# Fitting a helical minibinder to a YybH family protein

How can a small helical protein grip a surface that mixes greasy side chains with exposed backbone? Nonpolar groups favor burial, while backbone amides and carbonyls need hydrogen-bond partners once water is displaced. This site on a YybH family protein from Endozoicomonas presents both, spread over strands, loops and a helix.

Target sequence: MMLINEIFPAVESASRAWRMAFNSGDLIGFSAFYEKNAVLHISPFGSYSGVDEIKAFWQSLIDQDLKVLEYFGIQMTRVAGDQIILRGSWTMNKASGLIHKELWALQDNGYVLMREAELEAVV

Starting binder, 63 residues: SLTKKEKKKLIKKYQKQILKLYFEFLKVQSEYQETGDPKLKKRVKELREEMKEPWKKLRKVKQ

Predicted complex (target, then binder):
Amino acid sequence: MMLINEIFPAVESASRAWRMAFNSGDLIGFSAFYEKNAVLHISPFGSYSGVDEIKAFWQSLIDQDLKVLEYFGIQMTRVAGDQIILRGSWTMNKASGLIHKELWALQDNGYVLMREAELEAVV
Amino acid sequence: SLTKKEKKKLIKKYQKQILKLYFEFLKVQSEYQETGDPKLKKRVKELREEMKEPWKKLRKVKQ
């Protein structure tokens, strides 16, 4: 059971754990961060629906030696009482971009999961 | 009119094309950052332009 005051630190921790999982180069547990029907929108590559497609996309970046993912300028806003939108920018060793939206939603079991992301890779 | 299976196949095709160009763009940009070579800067701009066509096709298929 999660109190309303705890959703911000829960999302911060989950988003940080997601980045740590990516940076470890091992995506075995990656599905645990996502709602079953989560969607990633990332320009210029389009959309990836469901955990399998999202995981394959991130794996393709790891396979091309993209690493050292960091977030900067993080702003979190509560929406709908039980959801958080995270915005900011991101950098990796060879790439950078924007986080237009990382939508985390509180689940009935007390965990927060990523429902949707809207990202941009700077080109 | 395209079937659902045909649309999915084209989407994956265009996503792969864009990813290939993007990874080449990152490589050339890194070399430019290390060397300052204006030929590499020009190549970066060319790769950015080359991504636009498959990106446009990708958006069209999803409509």

Every structure here is computed, and every effect comes from comparing modelled interfaces, with nothing measured. Each trial edits the reference, meaning the best design so far, and edits carry forward only where stated. They come in pairs, so an outcome belongs to both together.

## Trial 1

What happens when the starting binder takes Q15→P + R48→M?

Prediction: The variant is far less likely to bind, by the model, and has no reliable placement. In the reference, Q15 on helix 1 hydrogen-bonds to the backbone of target F45 and S47 and rests against Y48. R48 on helix 2 bonds to the backbone of target V123. Neither new side chain can donate those bonds, and proline may also distort the helix.

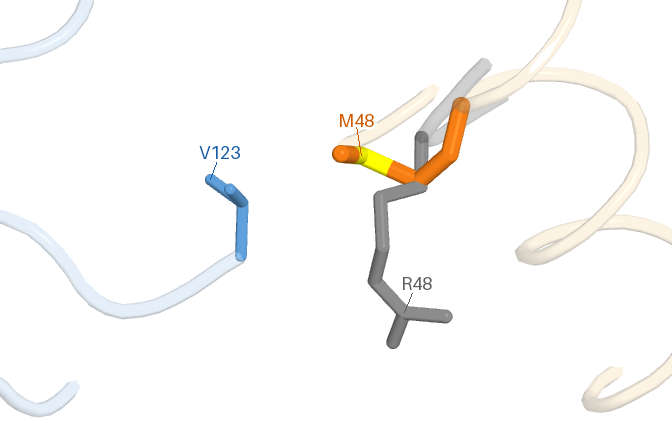
R48→M beside target V123, laid onto the reference pose, with the old side chain gray, the new one orange and target residues blue. These views use one predicted model apiece and draw its polar contacts as dashes; only those that persist from model to model count as bonds in the text.

## Trial 2

How does the binder fare with Q15→M + K62→H?

Prediction: It scores far below the reference, and its position becomes uncertain. Methionine suits a helix but lacks glutamine's amide. Since binder K62, on helix 2, only grazes target S47, losing the bonds from Q15 is the likelier cause.

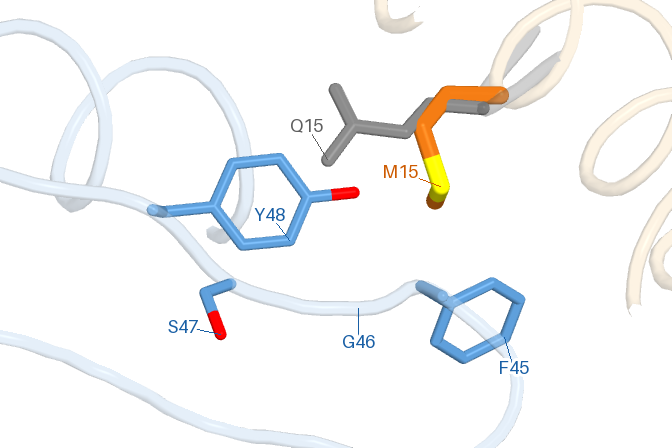
Q15→M overlaid on the reference pose, with target F45, G46, S47 and Y48.

## Trial 3

What follows from I18→L + L26→D, both on helix 1?

Prediction: Predicted affinity falls sharply, and no dependable complex emerges. Binder I18 lies against target P44 and F45, and L26 against target L66 and A95. Leucine changes the shape at 18, while aspartate would bring a charge to nonpolar neighbors, probably a costly burial.

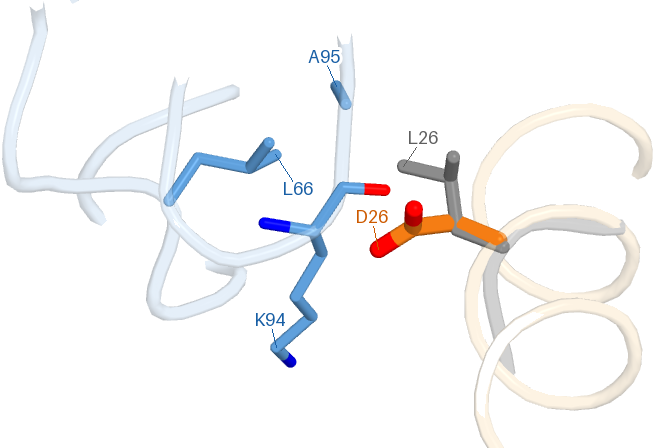
L26→D overlaid on the reference pose, near target L66, K94 and A95.

## Trial 4

What does Q15→E + F23→L do?

Prediction: The pair is predicted to destabilize the complex greatly, leaving its arrangement unclear. Glutamate has glutamine's shape but cannot donate a hydrogen bond to a backbone carbonyl. Binder F23 on helix 1 covers target L61, Q64 and L66, a spread that the smaller leucine may not span.

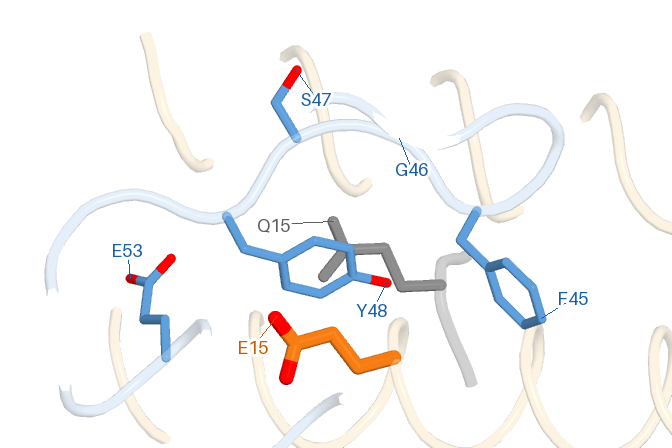
Q15→E with target F45, G46, S47, Y48 and E53.

## Trial 5

Where does Q15→M + M51→A leave the design?

Prediction: It lands far below the reference in score, without a settled pose. Methionine again removes the amide at 15. On helix 2, binder M51 touches target V123, which alanine is probably too short to reach.

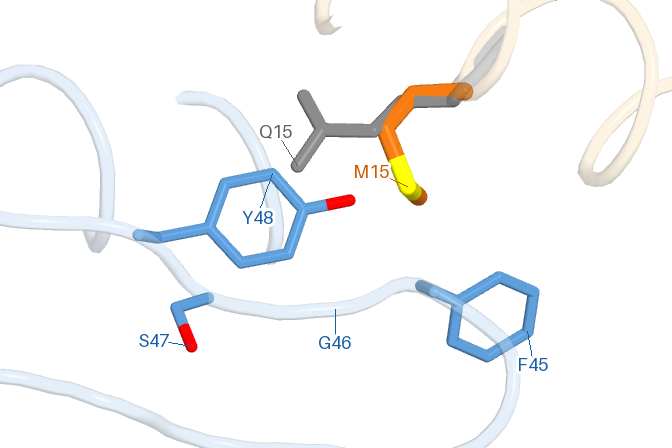
Q15→M laid onto the reference pose, beside target F45 through Y48.

## Trial 6

How does the complex respond to K8→E + L58→F?

Prediction: Binding becomes much less likely, by the model, which cannot place the binder with confidence. Both original residues are peripheral: K8 on helix 1 brushes target E53, and L58 on helix 2 skims target P44, F45 and G46. Such light contacts explain little, though glutamate could repel E53 and phenylalanine could crowd the target's strand.

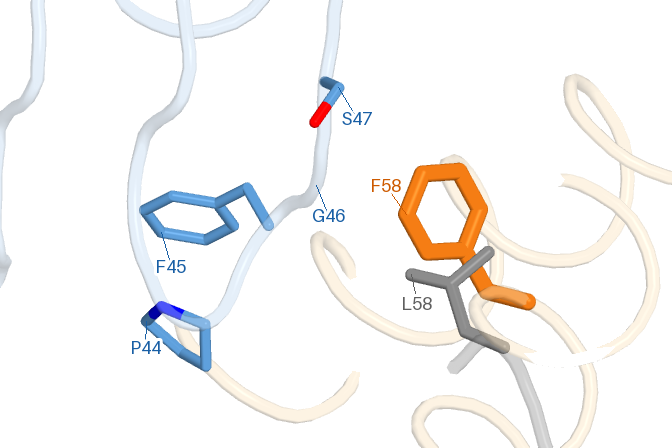
L58→F with target P44, F45, G46 and S47.

## Trial 7

What is the effect of L19→F + R48→K?

Prediction: The variant scores about level with the reference and is not kept. On helix 1, F19 retains leucine's contact with target F45 and also reaches S60, L61 and Q64. Binder K48 still touches target V123 but loses the backbone bond, and binder L26 leaves target L66. Gains and losses may cancel.

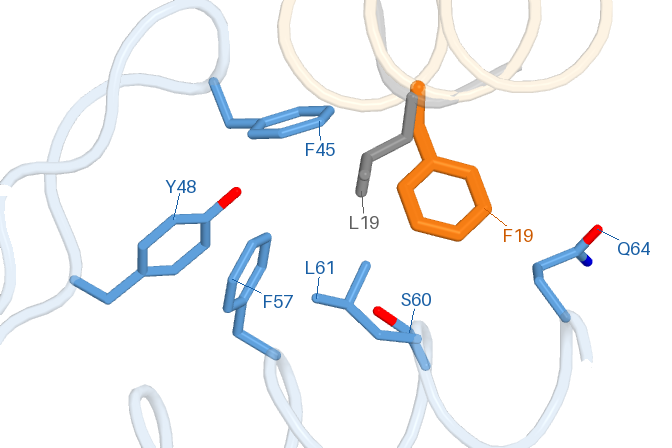
L19→F among target F45, Y48, F57, S60, L61 and Q64.

## Trial 8

What comes of Q15→E + K62→L?

Prediction: Modelled affinity drops steeply, and the pose is unresolved. Leucine replaces a lysine that hardly meets target S47. Glutamate at binder position 15 has now accompanied a large loss with two different partners, suggesting that glutamine's shape alone is not enough.

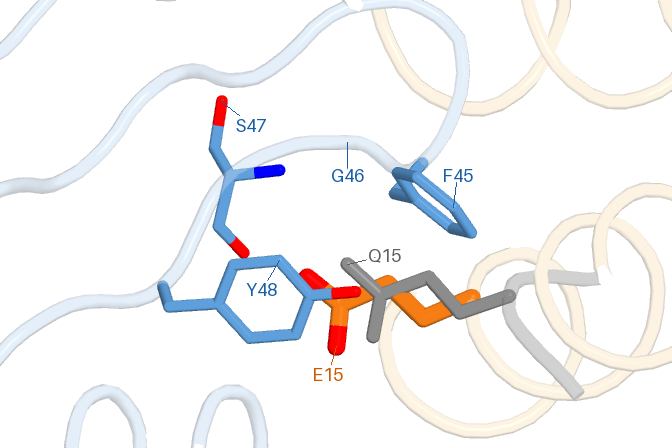
Q15→E next to target F45, G46, S47 and Y48.

## Trial 9

How does L26→W + M51→F change things?

Prediction: These edits are predicted to destabilize the complex severely, and no trustworthy placement remains. Both keep nonpolar character while adding rigid bulk. The spaces beside target L66 and A95, for binder position 26, and target V123, for 51, may not accommodate both rings.

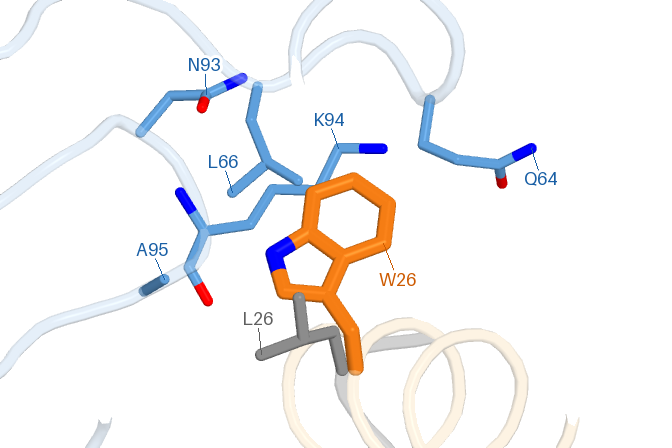
L26→W superimposed on the reference pose, with target Q64, L66, N93, K94 and A95.

## Trial 10

What happens with Y22→L + F25→Q on helix 1?

Prediction: The design scores far below the reference, with no clear docking position. Binder Y22 spans target F45, A121 and V123, while F25 also leans on V123. Replacing both rings with smaller side chains plausibly uncovers this hydrophobic patch.

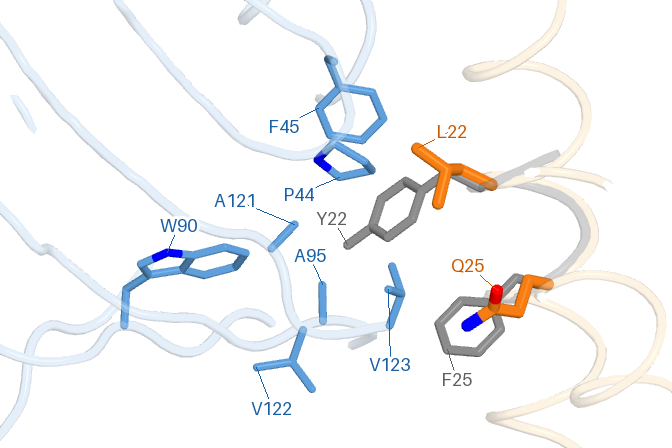
Y22→L + F25→Q on the reference pose, near target F45, W90, A121 and V123.

## Trial 11

And with Y22→R + F25→M?

Prediction: By the model, this binder is much less likely to bind, and its location is doubtful. Both side chains are long, but flexible chains may cover target F45 and V123 less well than rings do. Arginine also brings a charge to a nonpolar patch.

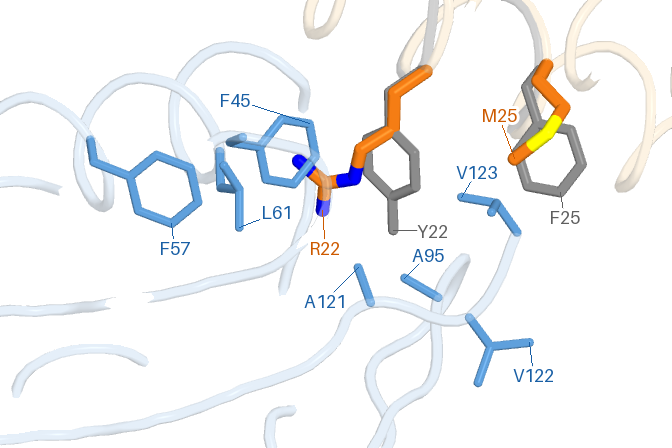
Y22→R + F25→M on the reference pose, near target F45, A121, V122 and V123.

## Trial 12

What does the model make of Q15→L + W55→G?

Prediction: Predicted affinity falls a long way, and no convincing pose is found. Leucine cannot reproduce the hydrogen bonds of binder Q15. Glycine removes the side chain with which W55 meets target P44, and may loosen helix 2.

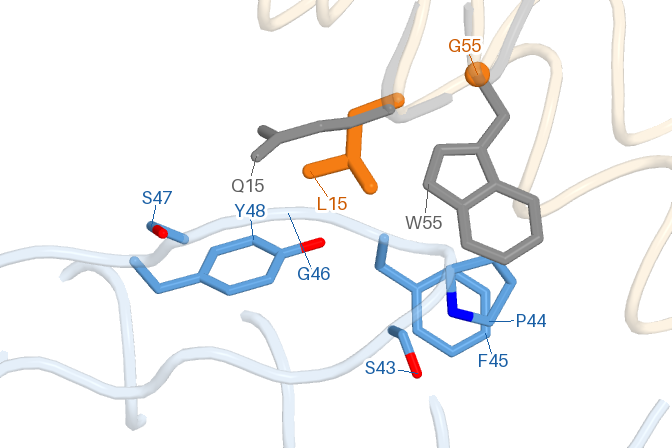
Q15→L + W55→G overlaid on the reference pose, along target S43 through Y48.

## Trial 13

How does the binder fare with K7→R + W55→Q?

Prediction: It scores far above the reference and replaces it, carrying both edits forward. Binder position 7, on helix 1, has no lasting target contact as lysine or arginine. Q55 touches target P44 just as tryptophan does. These contacts do not explain the gain, although a smaller polar residue might let helix 2 settle more easily.

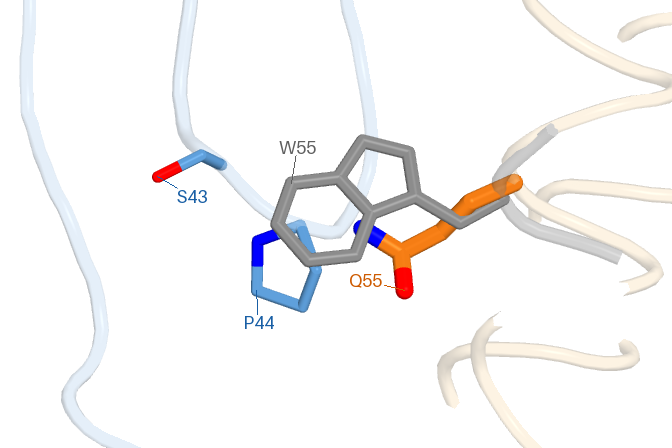
W55→Q beside target S43 and P44.

## Trial 14

What follows from I18→L + L26→F?

Prediction: Computed affinity falls far below that of the new reference. Binder L18 keeps target F45 but loses isoleucine's contact with P44. F26 retains target L66 and A95 and adds K94, so touching more residues is no guarantee of a better fit. Either shape change could be responsible.

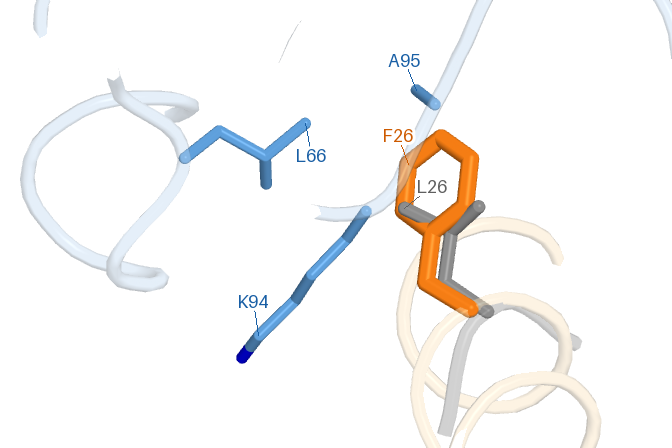
L26→F against target L66, K94 and A95.

## Trial 15

What does M51→I + K62→E do on helix 2?

Prediction: The pair is predicted to stabilize the complex, and this variant becomes the reference. Binder I51 keeps methionine's contact with target V123 and adds P44. E62 hydrogen-bonds to the backbone of target S47, which lysine only grazes; a carboxylate can accept a bond from a backbone NH. Binder L58 also settles against target F45. Either edit, or both, may supply the gain.

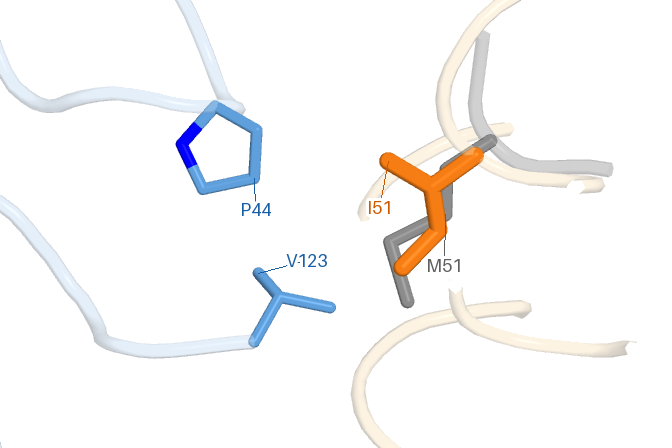
M51→I with target P44 and V123.

## Trial 16

Where does F25→R + E62→K leave the design?

Prediction: It is less likely to bind, by the model. Binder R25 still touches target V123 and adds a bond to the backbone of V122. Restoring lysine at 62 removes the bond to target S47, while binder L26 loses target A95 and L58 loses F45. The pattern fits a useful role for E62 without isolating it.

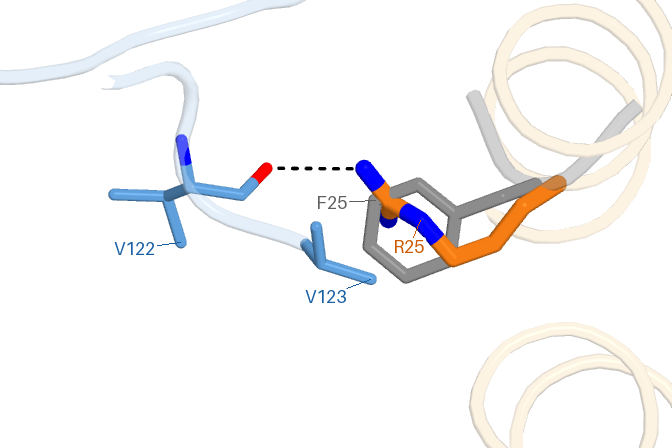
F25→R beside target V122 and V123.

## Trial 17

How does the complex respond to L19→M + Q29→R?

Prediction: Predicted affinity is essentially unchanged, so the reference stays. Binder M19 touches target F45 and F57, as leucine does in this reference. On helix 1, Q29 has no steady partner, whereas R29 bonds to the backbone of target K94. A bond at the rim may gain little over one to water.

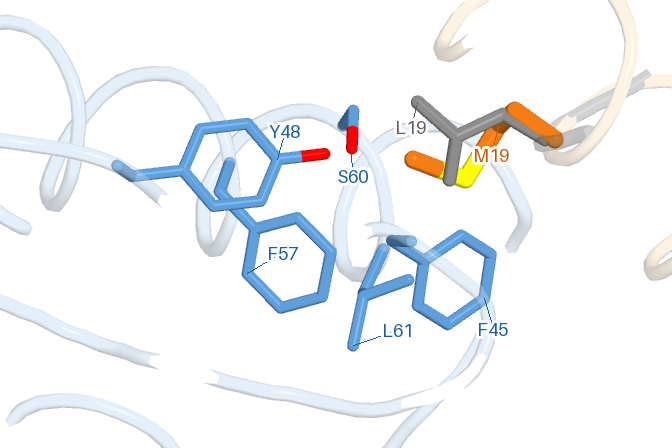
L19→M among target F45, Y48, F57, S60 and L61.

## Trial 18

What is the effect of Y22→M + L26→I?

Prediction: The variant scores below the reference. Binder M22 keeps target F45 but trades A121 for V123. I26 keeps target L66 but trades A95 for K94, and binder E62 gains contact with target G46. Both replacements are hydrophobic, so a poorer fit against the two alanines is a plausible explanation.

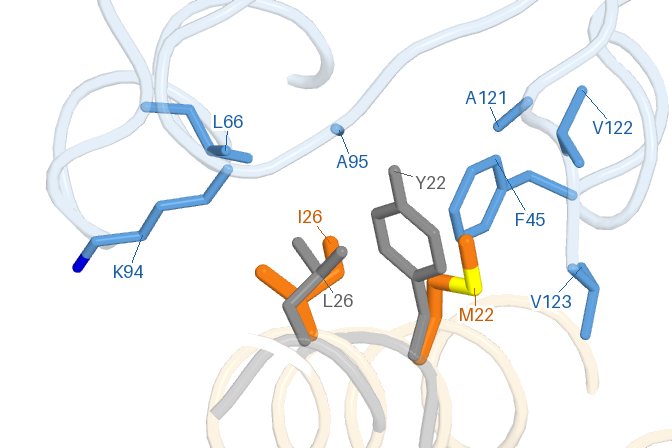
Y22→M + L26→I with target F45, L66, K94, A95, A121 and V123.

## Trial 19

What comes of Q15→F + L58→Q?

Prediction: The edits are predicted to destabilize the complex markedly. Binder F15 touches target F45, F57 and S60 but gives up the backbone bonds and the Y48 contact. Q58 exchanges nonpolar contact with F45 for a bond to its backbone. Elsewhere, binder K8 loses a salt bridge to target E53, E62 loses its S47 bond, and L26 shifts from target L66 toward K94, suggesting a disturbance across the interface.

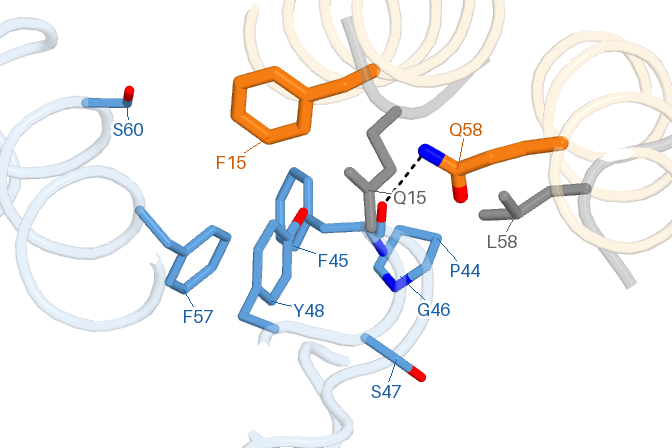
Q15→F + L58→Q with target P44 through Y48, F57 and S60.

## What the target asks of a binder

The best design comes from trial 15 and carries K7→R + M51→I + W55→Q + K62→E. It scores far above the start, with a confidently modelled interface.

Final sequence: SLTKKERKKLIKKYQKQILKLYFEFLKVQSEYQETGDPKLKKRVKELREEIKEPQKKLRKVEQ

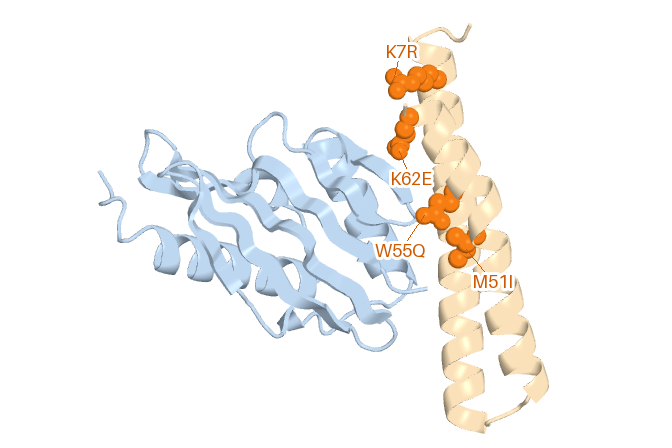
The whole final complex, with the target pale blue, the binder pale orange and side chains that differ from the start as orange spheres.

The predictions favor polar partners for the target's exposed backbone: binder Q15 for F45 and S47, and E62 for S47. Every variant lacking Q15 scores far lower, though each carries a second edit. R48 bonds to target V123, but lysine is tolerated there alongside F19. At the rim, binder K8 pairs with target E53.

Around these bonds, the predictions favor closely fitted hydrophobic groups: binder I18 on target P44 and F45, Y22 on F45 and A121, F23 on L61, Q64 and L66, F25 on V123, and L26 on L66 and A95. On helix 2, the favored set is I51 between target P44 and V123, Q55 beside P44, and L58 against F45. Binder position 19 appears more forgiving, accepting leucine, methionine or phenylalanine.

The same predictions argue against removing the amide at 15, giving up the rings at 22 and 25, or changing the size, branching or charge at 26. An extra contact alone is no reason to expect tighter binding.